The target is a phage protein from Bacillus, possibly a single domain of it, with this sequence: MQIFYYDEKFKYQGEDVIDYDELPKNATDVRPQEGLYLPEYDEKKRVWFESASKEYIESLQPKPQPSKIEIMEKEIAELYYLLAVGGESS

The starting binder is a nanobody, numbered sequentially along its chain: QVQLVESGGGLVQAGGSLRLSCAASGFTISTYVMAWYRQAPGKEREWVAAIRVRDDRTRYADSVKGRFTISRDNAKNTVYLQMNSLKPEDTAVYYCNVDIPEPGGYVPEYWGQGTQVTVSA

Here is the predicted structure of the unmutated complex.
Amino acid sequence: MQIFYYDEKFKYQGEDVIDYDELPKNATDVRPQEGLYLPEYDEKKRVWFESASKEYIESLQPKPQPSKIEIMEKEIAELYYLLAVGGESS
Amino acid sequence: QVQLVESGGGLVQAGGSLRLSCAASGFTISTYVMAWYRQAPGKEREWVAAIRVRDDRTRYADSVKGRFTISRDNAKNTVYLQMNSLKPEDTAVYYCNVDIPEPGGYVPEYWGQGTQVTVSA
């Protein structure tokens, strides 16, 4: 079975494939969705969510005076995000 | 500027209780995961408990489940560890911990100086 580890502070630690049906300690069979910067696991709701602040995420984005390529990349990323949020409920 | 200051340690008889405090400054605890660790002499530091402050989700090491309770007071920017039914094996220096993501993709760890807990038989 495919499993996903988290640490004692709920943070994503990696994935593995195991031969048995019982989840190891600090592991879930719920796959983190794409686009999370700092994935954090909620054991009660059995979901991964974004724990990064807006400031952290913005610090990893292109600078305010982008080239034509940077402008196009931003537009593509925004469209991808909108599609992921609107379509990723499975 | 980030500081964590533990207090509330001391000497207590087995079966007794103590309440540790971790006063935070330089950041607001409300959106972070705060944790307690402990280290006995000659042993590696081990995790004890964690709280996700924004929704009060808690986790405990198996050795302390049912005896220890982690909690928070956002108005005092403080996290607590209520330790009940203490055993001699709980003797250790107890540390408060937080990881604070910084711009540029860096996530430094912050630790307090620790507070000594000694449980006599």
């Amino acid at each position: 079975m495919q499993i996903f580890y988290y640490d004692e502070k709920f943070k994503y630690q990696g994935e593995d494939v195991i031969d048995y049906d019982e989840l190891p300690k600090n592991a879930t069979d719920v796959r983190p969705q794409e686009g999370l910067y700092l994935p954090e696991y909620d054991e009660k709701k059995r979901v991964w969510f974004e724990s990064a602040s807006k400031e952290y995420i913005e610090s990893l984005q292109p600078k305010p005076q982008p080239s034509k390529i940077e402008i196009m990349e931003k537009e593509i990323a925004e469209l991808y995000y909108l599609l992921a949020v609107g379509g990723e409920s499975s | 500027q980030v500081q964590l200051v533990e207090s509330g340690g001391g000497l207590v008889q087995a079966g007794g209780s103590l309440r540790l405090s971790c006063a935070a400054s330089g950041f607001t605890i409300s959106t972070y995961v705060m944790a307690w660790y402990r280290q006995a002499p000659g042993k590696e530091r081990e995790w004890v408990a964690a709280i996700r402050v924004r929704d009060d989700r808690t986790r405990y090491a198996d050795s302390v489940k049912g005896r220890f309770t982690i909690s928070r007071d956002n108005a005092k920017n403080t996290v607590y560890l209520q330790m009940n039914s203490l055993k001699p094996e709980d003797t250790a220096v107890y540390y408060c911990n937080v990881d604070i993501p910084e711009p540029g993709g860096y996530v430094p760890e912050y630790w307090g100086q620790g507070t000594q807990v000694t449980v006599s038989a």

Every structure and binding outcome described here comes from computation rather than experiment.

The first round puts tyrosine in place of Arg59, in the binder's CDR2. Grafting this substitution onto the starting design loosens its predicted grip on the target. The ring comes at the cost of a positive charge, but neither design can be placed reliably on the target, so no contact explains the decline. The starting design remains the parent sequence, the best so far and the base for further substitutions.

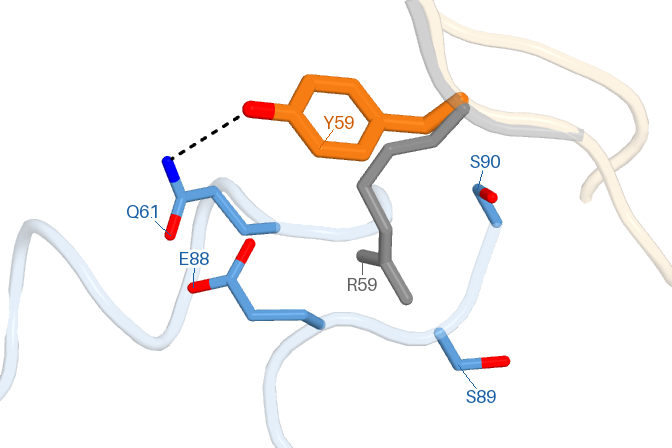
Tyrosine (orange) in place of Arg59 (gray), with the old binder laid onto the new pose and the target's Gln61, Glu88, Ser89 and Ser90 in blue. Here and below, any dashes link polar atoms that lie close in one sampled model; some don't hold up in repeat predictions, and the text doesn't count them.

With isoleucine in place of Arg52, also in CDR2, predicted affinity goes down. A branched hydrocarbon cannot form the salt bridges open to arginine, though without a dependable binding geometry it is unclear whether that matters here.

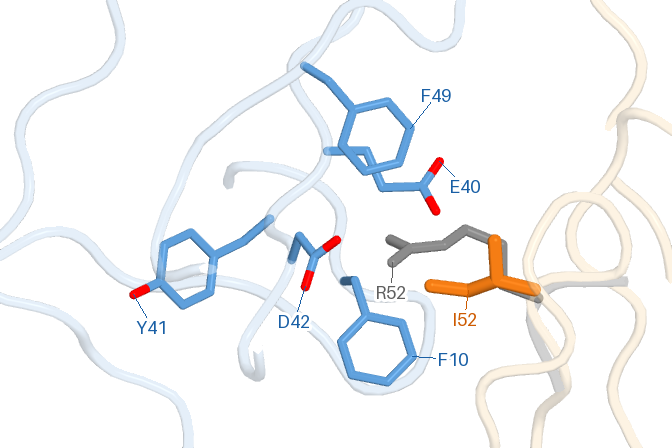
Isoleucine in place of Arg52, with the target's Phe10, Glu40, Tyr41, Asp42 and Phe49.

The variant with lysine in place of Arg57, in the same loop, is predicted to bind less strongly. Lysine keeps the charge but offers fewer hydrogen-bonding directions than arginine. The complex is too uncertain to tie the result to that difference.

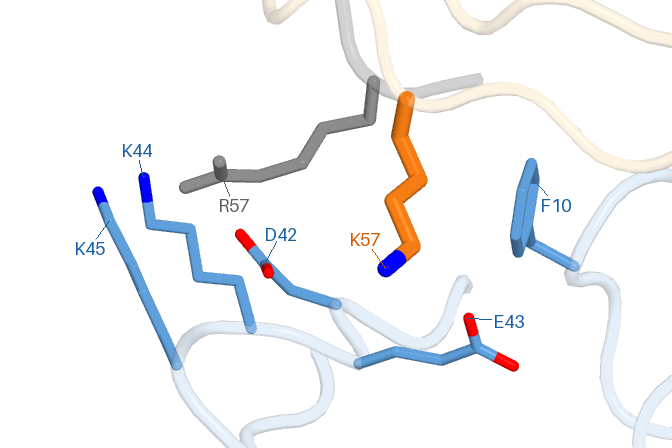
Lysine in place of Arg57, with the target's Phe10, Asp42, Glu43, Lys44 and Lys45.

The next round turns to CDR3, with serine in place of Gly104, phenylalanine in place of Gly105 and isoleucine in place of Val107. Together they loosen the modelled grip. Replacing two glycines restricts the shapes a loop can take, but the binder's position is still unresolved and no single substitution can be blamed.

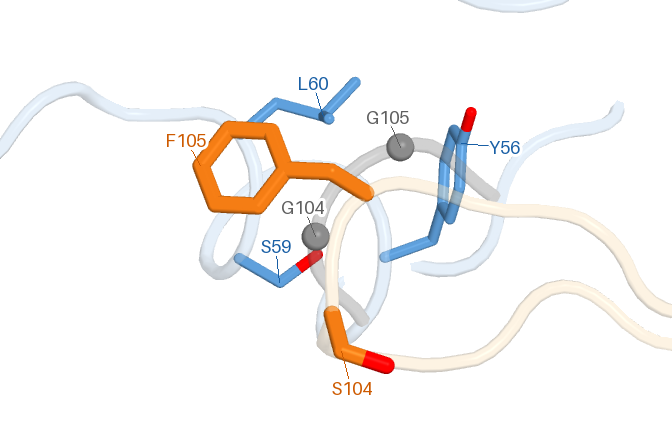
Phenylalanine in place of Gly105 and serine in place of Gly104, with the target's Tyr56, Ser59 and Leu60.

With histidine in place of Arg52, computed affinity falls. Histidine is polar but shorter than arginine and mostly neutral, so polarity alone seems an inadequate replacement. No trustworthy contacts are available to support that inference.

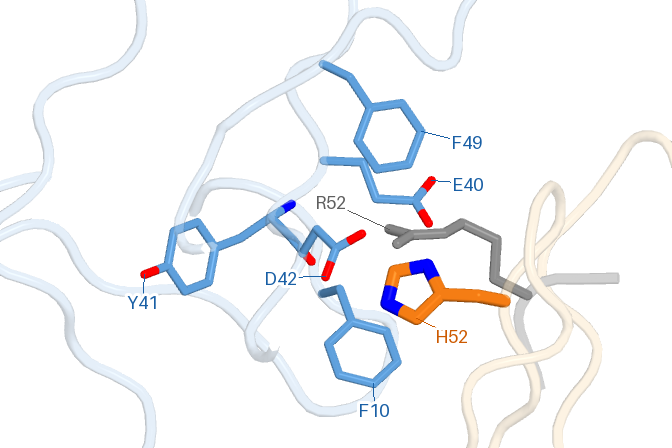
Histidine in place of Arg52, with the old binder laid onto the new pose near the target's Phe10, Glu40, Tyr41, Asp42 and Phe49.

A variant with threonine in place of Arg52 and tyrosine in place of Val107 is expected to bind less strongly. It shortens a CDR2 side chain and enlarges one in CDR3, and the binder still finds no definite site.

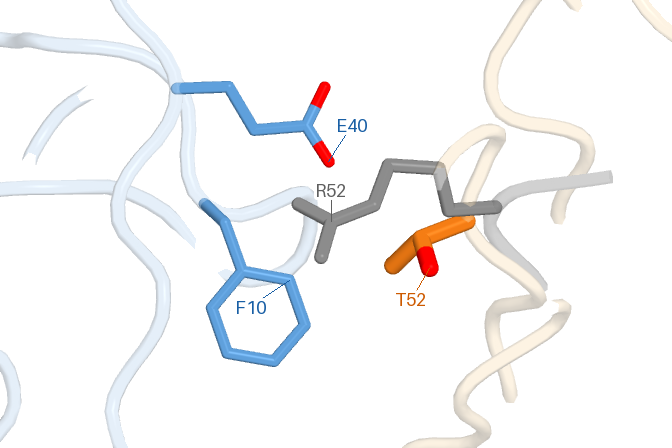
Threonine in place of Arg52, with the old binder laid onto the new pose near the target's Phe10 and Glu40.

Grafting tyrosine in place of Arg59 and leucine in place of Asp99 onto the parent sequence weakens its predicted hold. The tyrosine has already fared poorly alone, and removing a CDR3 charge does not rescue it or settle the binder's placement.

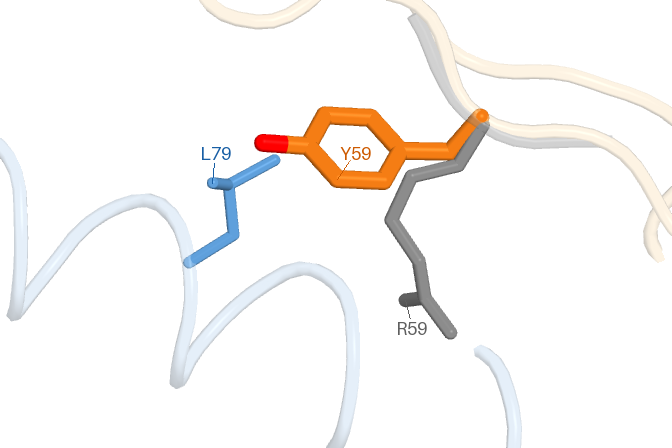
Tyrosine in place of Arg59, with the old binder laid onto the new pose near the target's Leu79.

With tryptophan in place of Ala35 in CDR1, leucine in place of Arg59 and valine in place of Glu102 in CDR3, modelled affinity goes down. All three add hydrophobic surface, which generally pays only when it meets a complementary patch, and no convincing complex emerges.

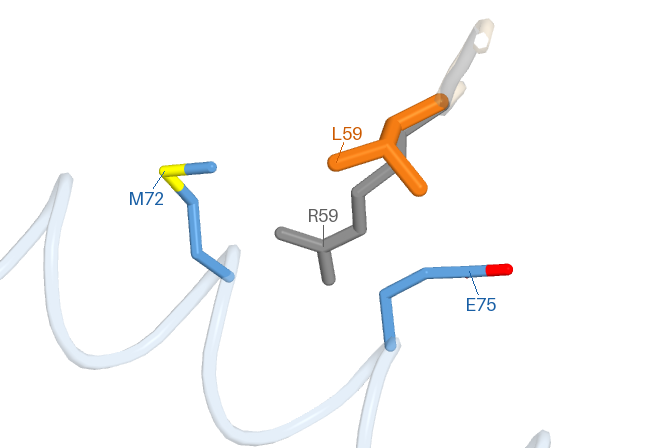
Leucine in place of Arg59, with the old binder laid onto the new pose near the target's Met72 and Glu75.

The variant with tryptophan in place of Arg52 is predicted to bind less strongly. Its orientation is uncertain too, but aliphatic, polar and large aromatic replacements have now each fallen short alone, suggesting that arginine's charge or reach is useful.

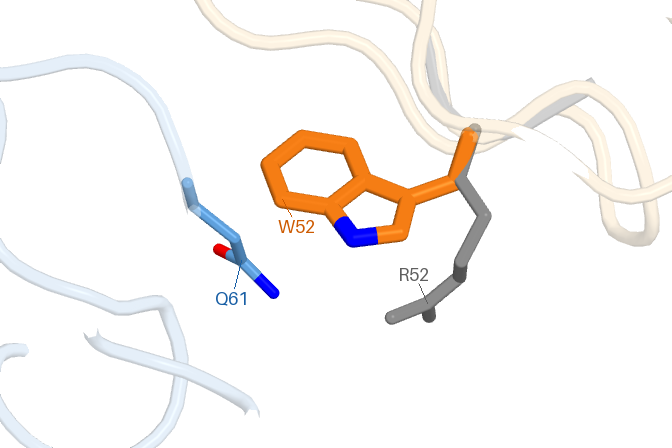
Tryptophan in place of Arg52, with the old binder laid onto the new pose near the target's Gln61.

Introducing serine in place of Arg52 and lysine in place of Arg57 loosens the computed grip. This agrees with earlier results at both CDR2 positions, although there is again no reliable interface to inspect. None of the substitutions so far is carried forward.

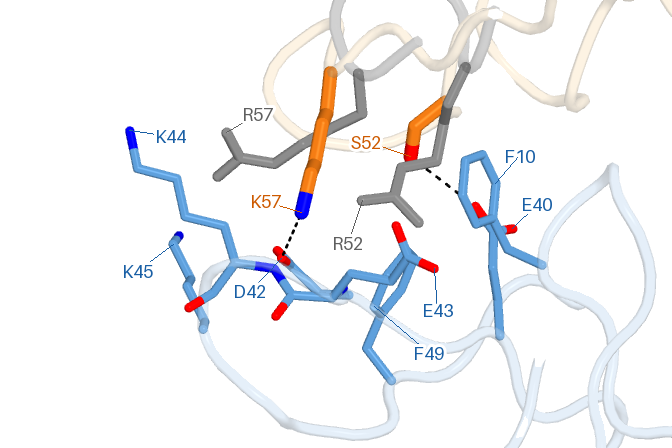
Serine in place of Arg52 and lysine in place of Arg57, with the target's Phe10, Glu40, Asp42, Glu43, Lys44, Lys45 and Phe49.

With proline in place of Ala50 in CDR2 and isoleucine in place of Val107 in CDR3, predicted affinity goes up. The previously unplaced binder now adopts a credible position. Pro50 rests against the target's Glu8 and Phe10, while Ile107 lies against the target's Leu38. Proline offers a compact nonpolar ring and a constrained backbone, and isoleucine's extra carbon may help it reach the leucine. Neither has been tried alone, so the credit belongs to the pair, and both enter the parent sequence.

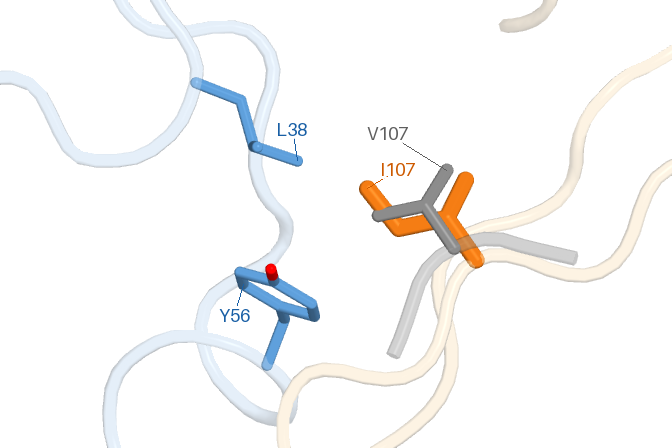
Isoleucine in place of Val107, with the target's Leu38 and Tyr56.

A variant with tyrosine in place of Arg59 and serine in place of Pro103 is predicted to bind far less strongly. In the parent sequence, Arg59 ties together several parts of the target: it hydrogen-bonds to the Asp7 backbone and to Asn26, leans on Phe10 and forms a salt bridge with Glu43. Pro103 only grazes the target's Ser59. The variant loses its defined placement, most plausibly because tyrosine cannot reproduce the arginine's network, and it is discarded.

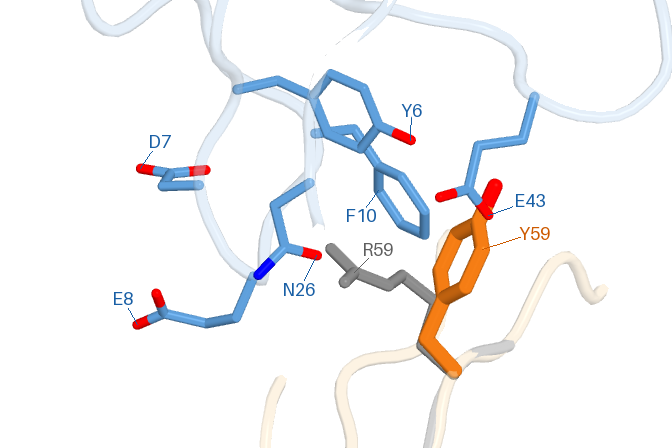
Tyrosine in place of Arg59, with the variant laid onto the earlier design's pose near the target's Tyr6, Asp7, Glu8, Phe10, Asn26 and Glu43.

Grafting asparagine in place of Asp99, isoleucine in place of Pro101 and leucine in place of Gly105 onto the parent sequence greatly loosens its predicted grip. Before this CDR3 change, Asp99 forms a salt bridge with the target's Lys9, Pro101 nestles against its Leu38 and Tyr56, and Gly105 skims its Tyr56, Ser59 and Leu60. Afterwards the binder cannot be positioned with any assurance. Neutralizing the aspartate or reshaping the loop could each be responsible, and none of the three is kept.

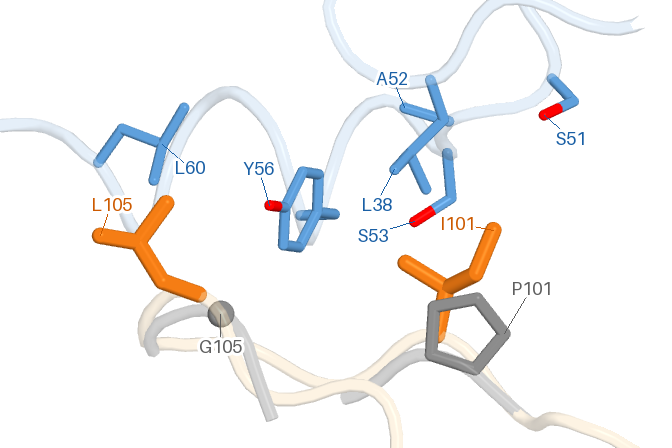
Isoleucine in place of Pro101 and leucine in place of Gly105, with the target's Leu38, Ser51, Ala52, Ser53, Tyr56 and Leu60.

With asparagine in place of Arg52 and aspartate in place of Pro101, modelled affinity goes down. Arg52 forms salt bridges with the target's Glu40 and Asp42, hydrogen-bonds to its Tyr41 backbone and lies against its Phe49, whereas the shorter, neutral asparagine only brushes its Phe10 and Glu40. Asp101 preserves the packing on the target's Leu38 and Tyr56 and adds hydrogen bonds to its Ser53. Elsewhere, the binder's Arg57 loses contact with Phe10, and its Arg59 lets go of the Asp7 backbone. The CDR2 losses appear to outweigh the new bonds, and the parent sequence stands.

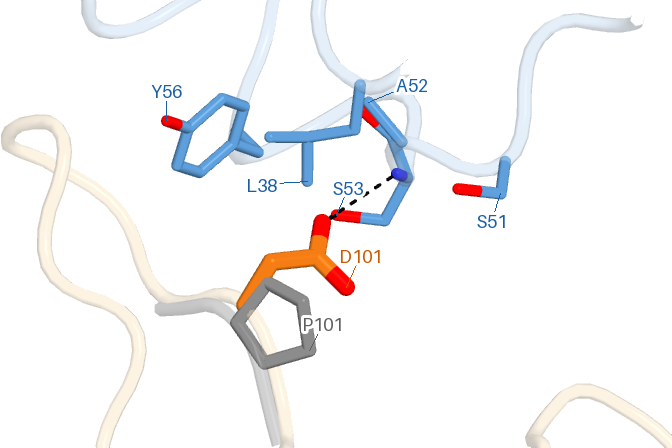
Aspartate in place of Pro101, with the target's Leu38, Ser51, Ala52, Ser53 and Tyr56.

The variant with glutamine in place of Pro50 and asparagine in place of Arg59 is expected to bind much less strongly. Both original residues touch the target's Phe10, and without them the modelled complex becomes unreliable. Glutamine puts a flexible polar group where a compact ring sat, and asparagine lacks the length and charge with which arginine links the target's Asp7, Asn26 and Glu43. Either could account for the drop, and both are set aside.

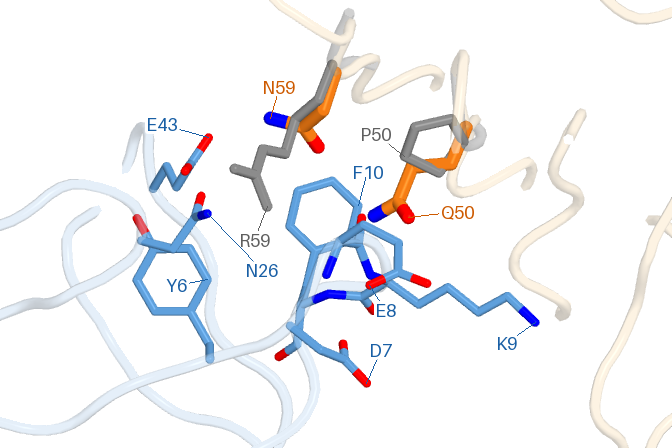
Asparagine in place of Arg59 and glutamine in place of Pro50, with the variant laid onto the earlier design's pose near the target's Tyr6, Asp7, Glu8, Lys9, Phe10, Asn26 and Glu43.

Introducing glutamate in place of Arg57, lysine in place of Glu102 and serine in place of Pro103 improves the computed grip. Position 57 gives up a salt bridge with the target's Glu43 and brings a negative charge near both Asp42 and Glu43, which would ordinarily be unfavorable. However, Glu57 retains the contact with Phe10, packs along those two acids and hydrogen-bonds to the target's backbone at Glu43 and Lys44. A carboxylate is a good acceptor for backbone amides, which may offset the repulsion. Lys102 and Ser103 stay at the fringe, lightly touching the target's helix around Tyr56 and Ser59. Their share of the gain cannot be separated, and all three are carried forward.

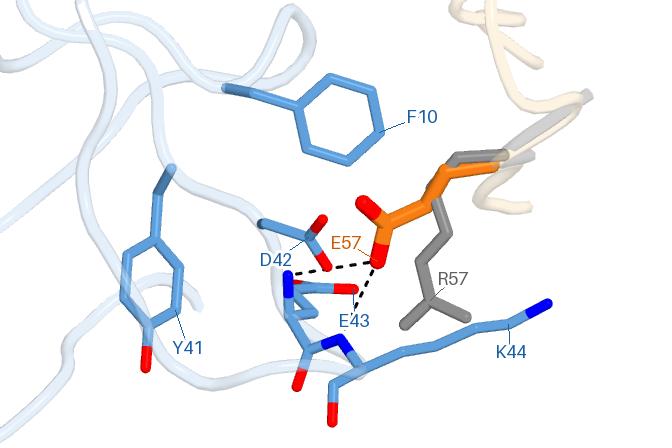
Glutamate in place of Arg57, with the target's Phe10, Tyr41, Asp42, Glu43 and Lys44.

With arginine in place of Ser103 and phenylalanine in place of Gly105, predicted affinity falls. Glancing contacts become closer ones, with Arg103 against the target's Ser59 and Phe105 against its Leu60, but the arginine also approaches the target's positively charged Lys63. That repulsion may cancel the added packing, or the loop may need its glycine, since every variant replacing Gly105 has done worse. The parent sequence is unchanged.

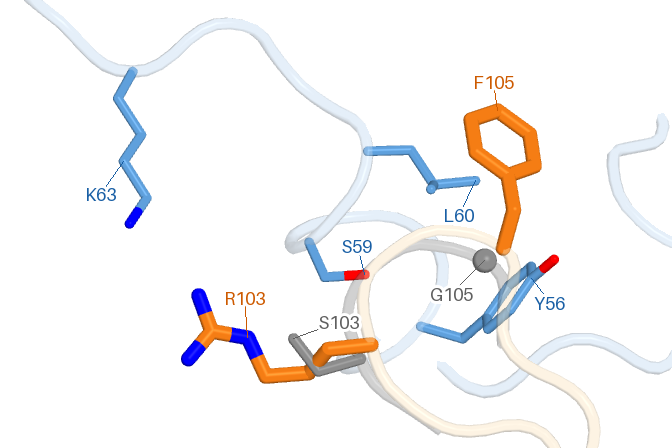
Phenylalanine in place of Gly105 and arginine in place of Ser103, with the target's Tyr56, Ser59, Leu60 and Lys63.

The variant with asparagine in place of Asp55, in CDR2, is predicted to bind more strongly. Asp55 sits close to the like charge of the target's Asp42. Asparagine is nearly the same size but neutral, and its amide can donate a hydrogen bond, so a repulsion gives way to a bond with that same residue. The binder's Arg52 also gains packing against the target's Phe10 and Glu40, and the binder's Ala35 takes over from its Tyr37 in touching the target's Lys9. This gain traces to a single substitution, which joins the parent sequence.

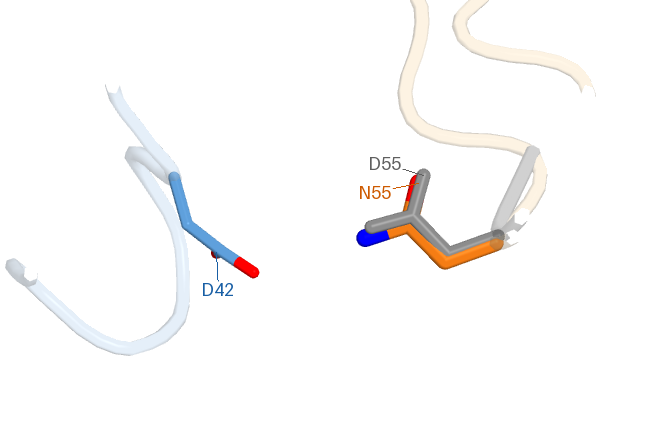
Asparagine in place of Asp55, with the target's Asp42.

Grafting serine in place of Glu57 and tyrosine in place of Lys102 onto the parent sequence sharply loosens its predicted grip. Ser57 makes only faint contact with the target's Phe10, losing the glutamate's packing and its bonds to the Glu43 and Lys44 backbone. The binder's Asn55 also loses its bond to the target's Asp42, and Arg59 its bond to the Glu8 backbone. Tyr102 grazes the target's Tyr56 much as lysine does, so the shortened side chain at position 57 is the likelier cause. Neither substitution is kept.

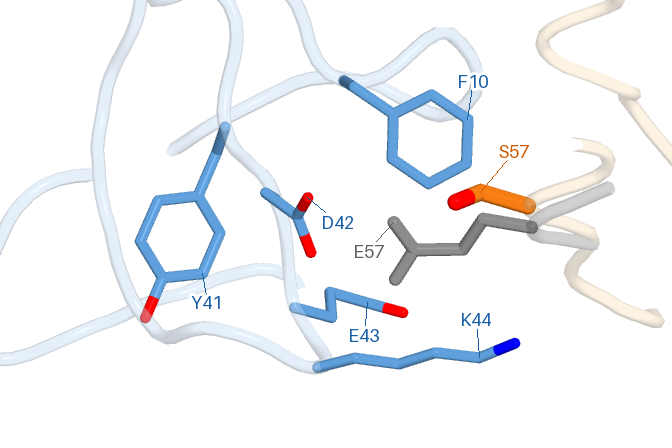
Serine in place of Glu57, with the target's Phe10, Tyr41, Asp42, Glu43 and Lys44.

The best design overall carries Pro50, Asn55, Glu57, Lys102, Ser103 and Ile107. It is predicted to bind far better than the starting design, although its modelled interface is only moderately certain. Its sequence is: QVQLVESGGGLVQAGGSLRLSCAASGFTISTYVMAWYRQAPGKEREWVAPIRVRNDETRYADSVKGRFTISRDNAKNTVYLQMNSLKPEDTAVYYCNVDIPKSGGYIPEYWGQGTQVTVSA

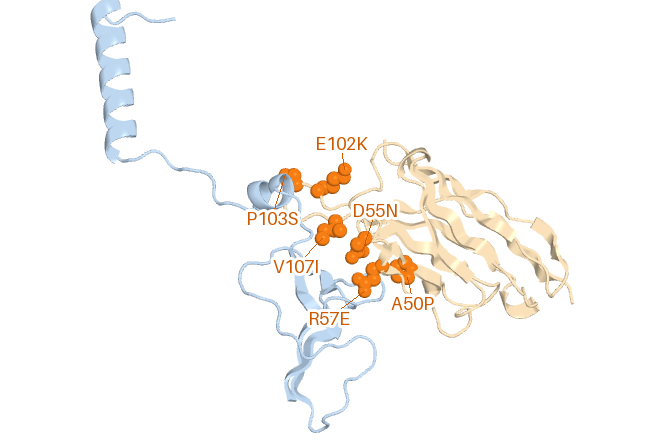
The final complex, with the target in pale blue, the binder in pale orange and the side chains that differ from the start as orange spheres.

The predictions favor a binder that covers the target's Phe10 and engages the neighboring stretch from Glu40 to Lys44, chiefly through CDR2. They favor arginine at binder positions 52 and 59, where length and charge allow salt bridges to the target's Glu40 and Glu43 alongside backbone hydrogen bonds. Position 55 suits a neutral donor facing the target's Asp42, and position 57 a long acceptor that reaches the backbone of its Glu43 and Lys44.

Around this core, the binder's Asn97 and Asp99 hold the target's Lys9, while Val33 and Ala35 pack beside it. In the framework, Tyr37 and Trp47 meet the target's Glu8, and Asp62 pairs with its Lys25. Modest nonpolar side chains are favored at positions 50, 101 and 107, the latter two covering the target's Leu38.

The predictions argue against replacing Arg52 or Arg59, leaving an acid at position 55, or shortening Glu57. More tentatively, because these changes came in combination, they disfavor neutralizing Asp99, adding bulk at Gly105 and placing a positive charge near the target's Lys63.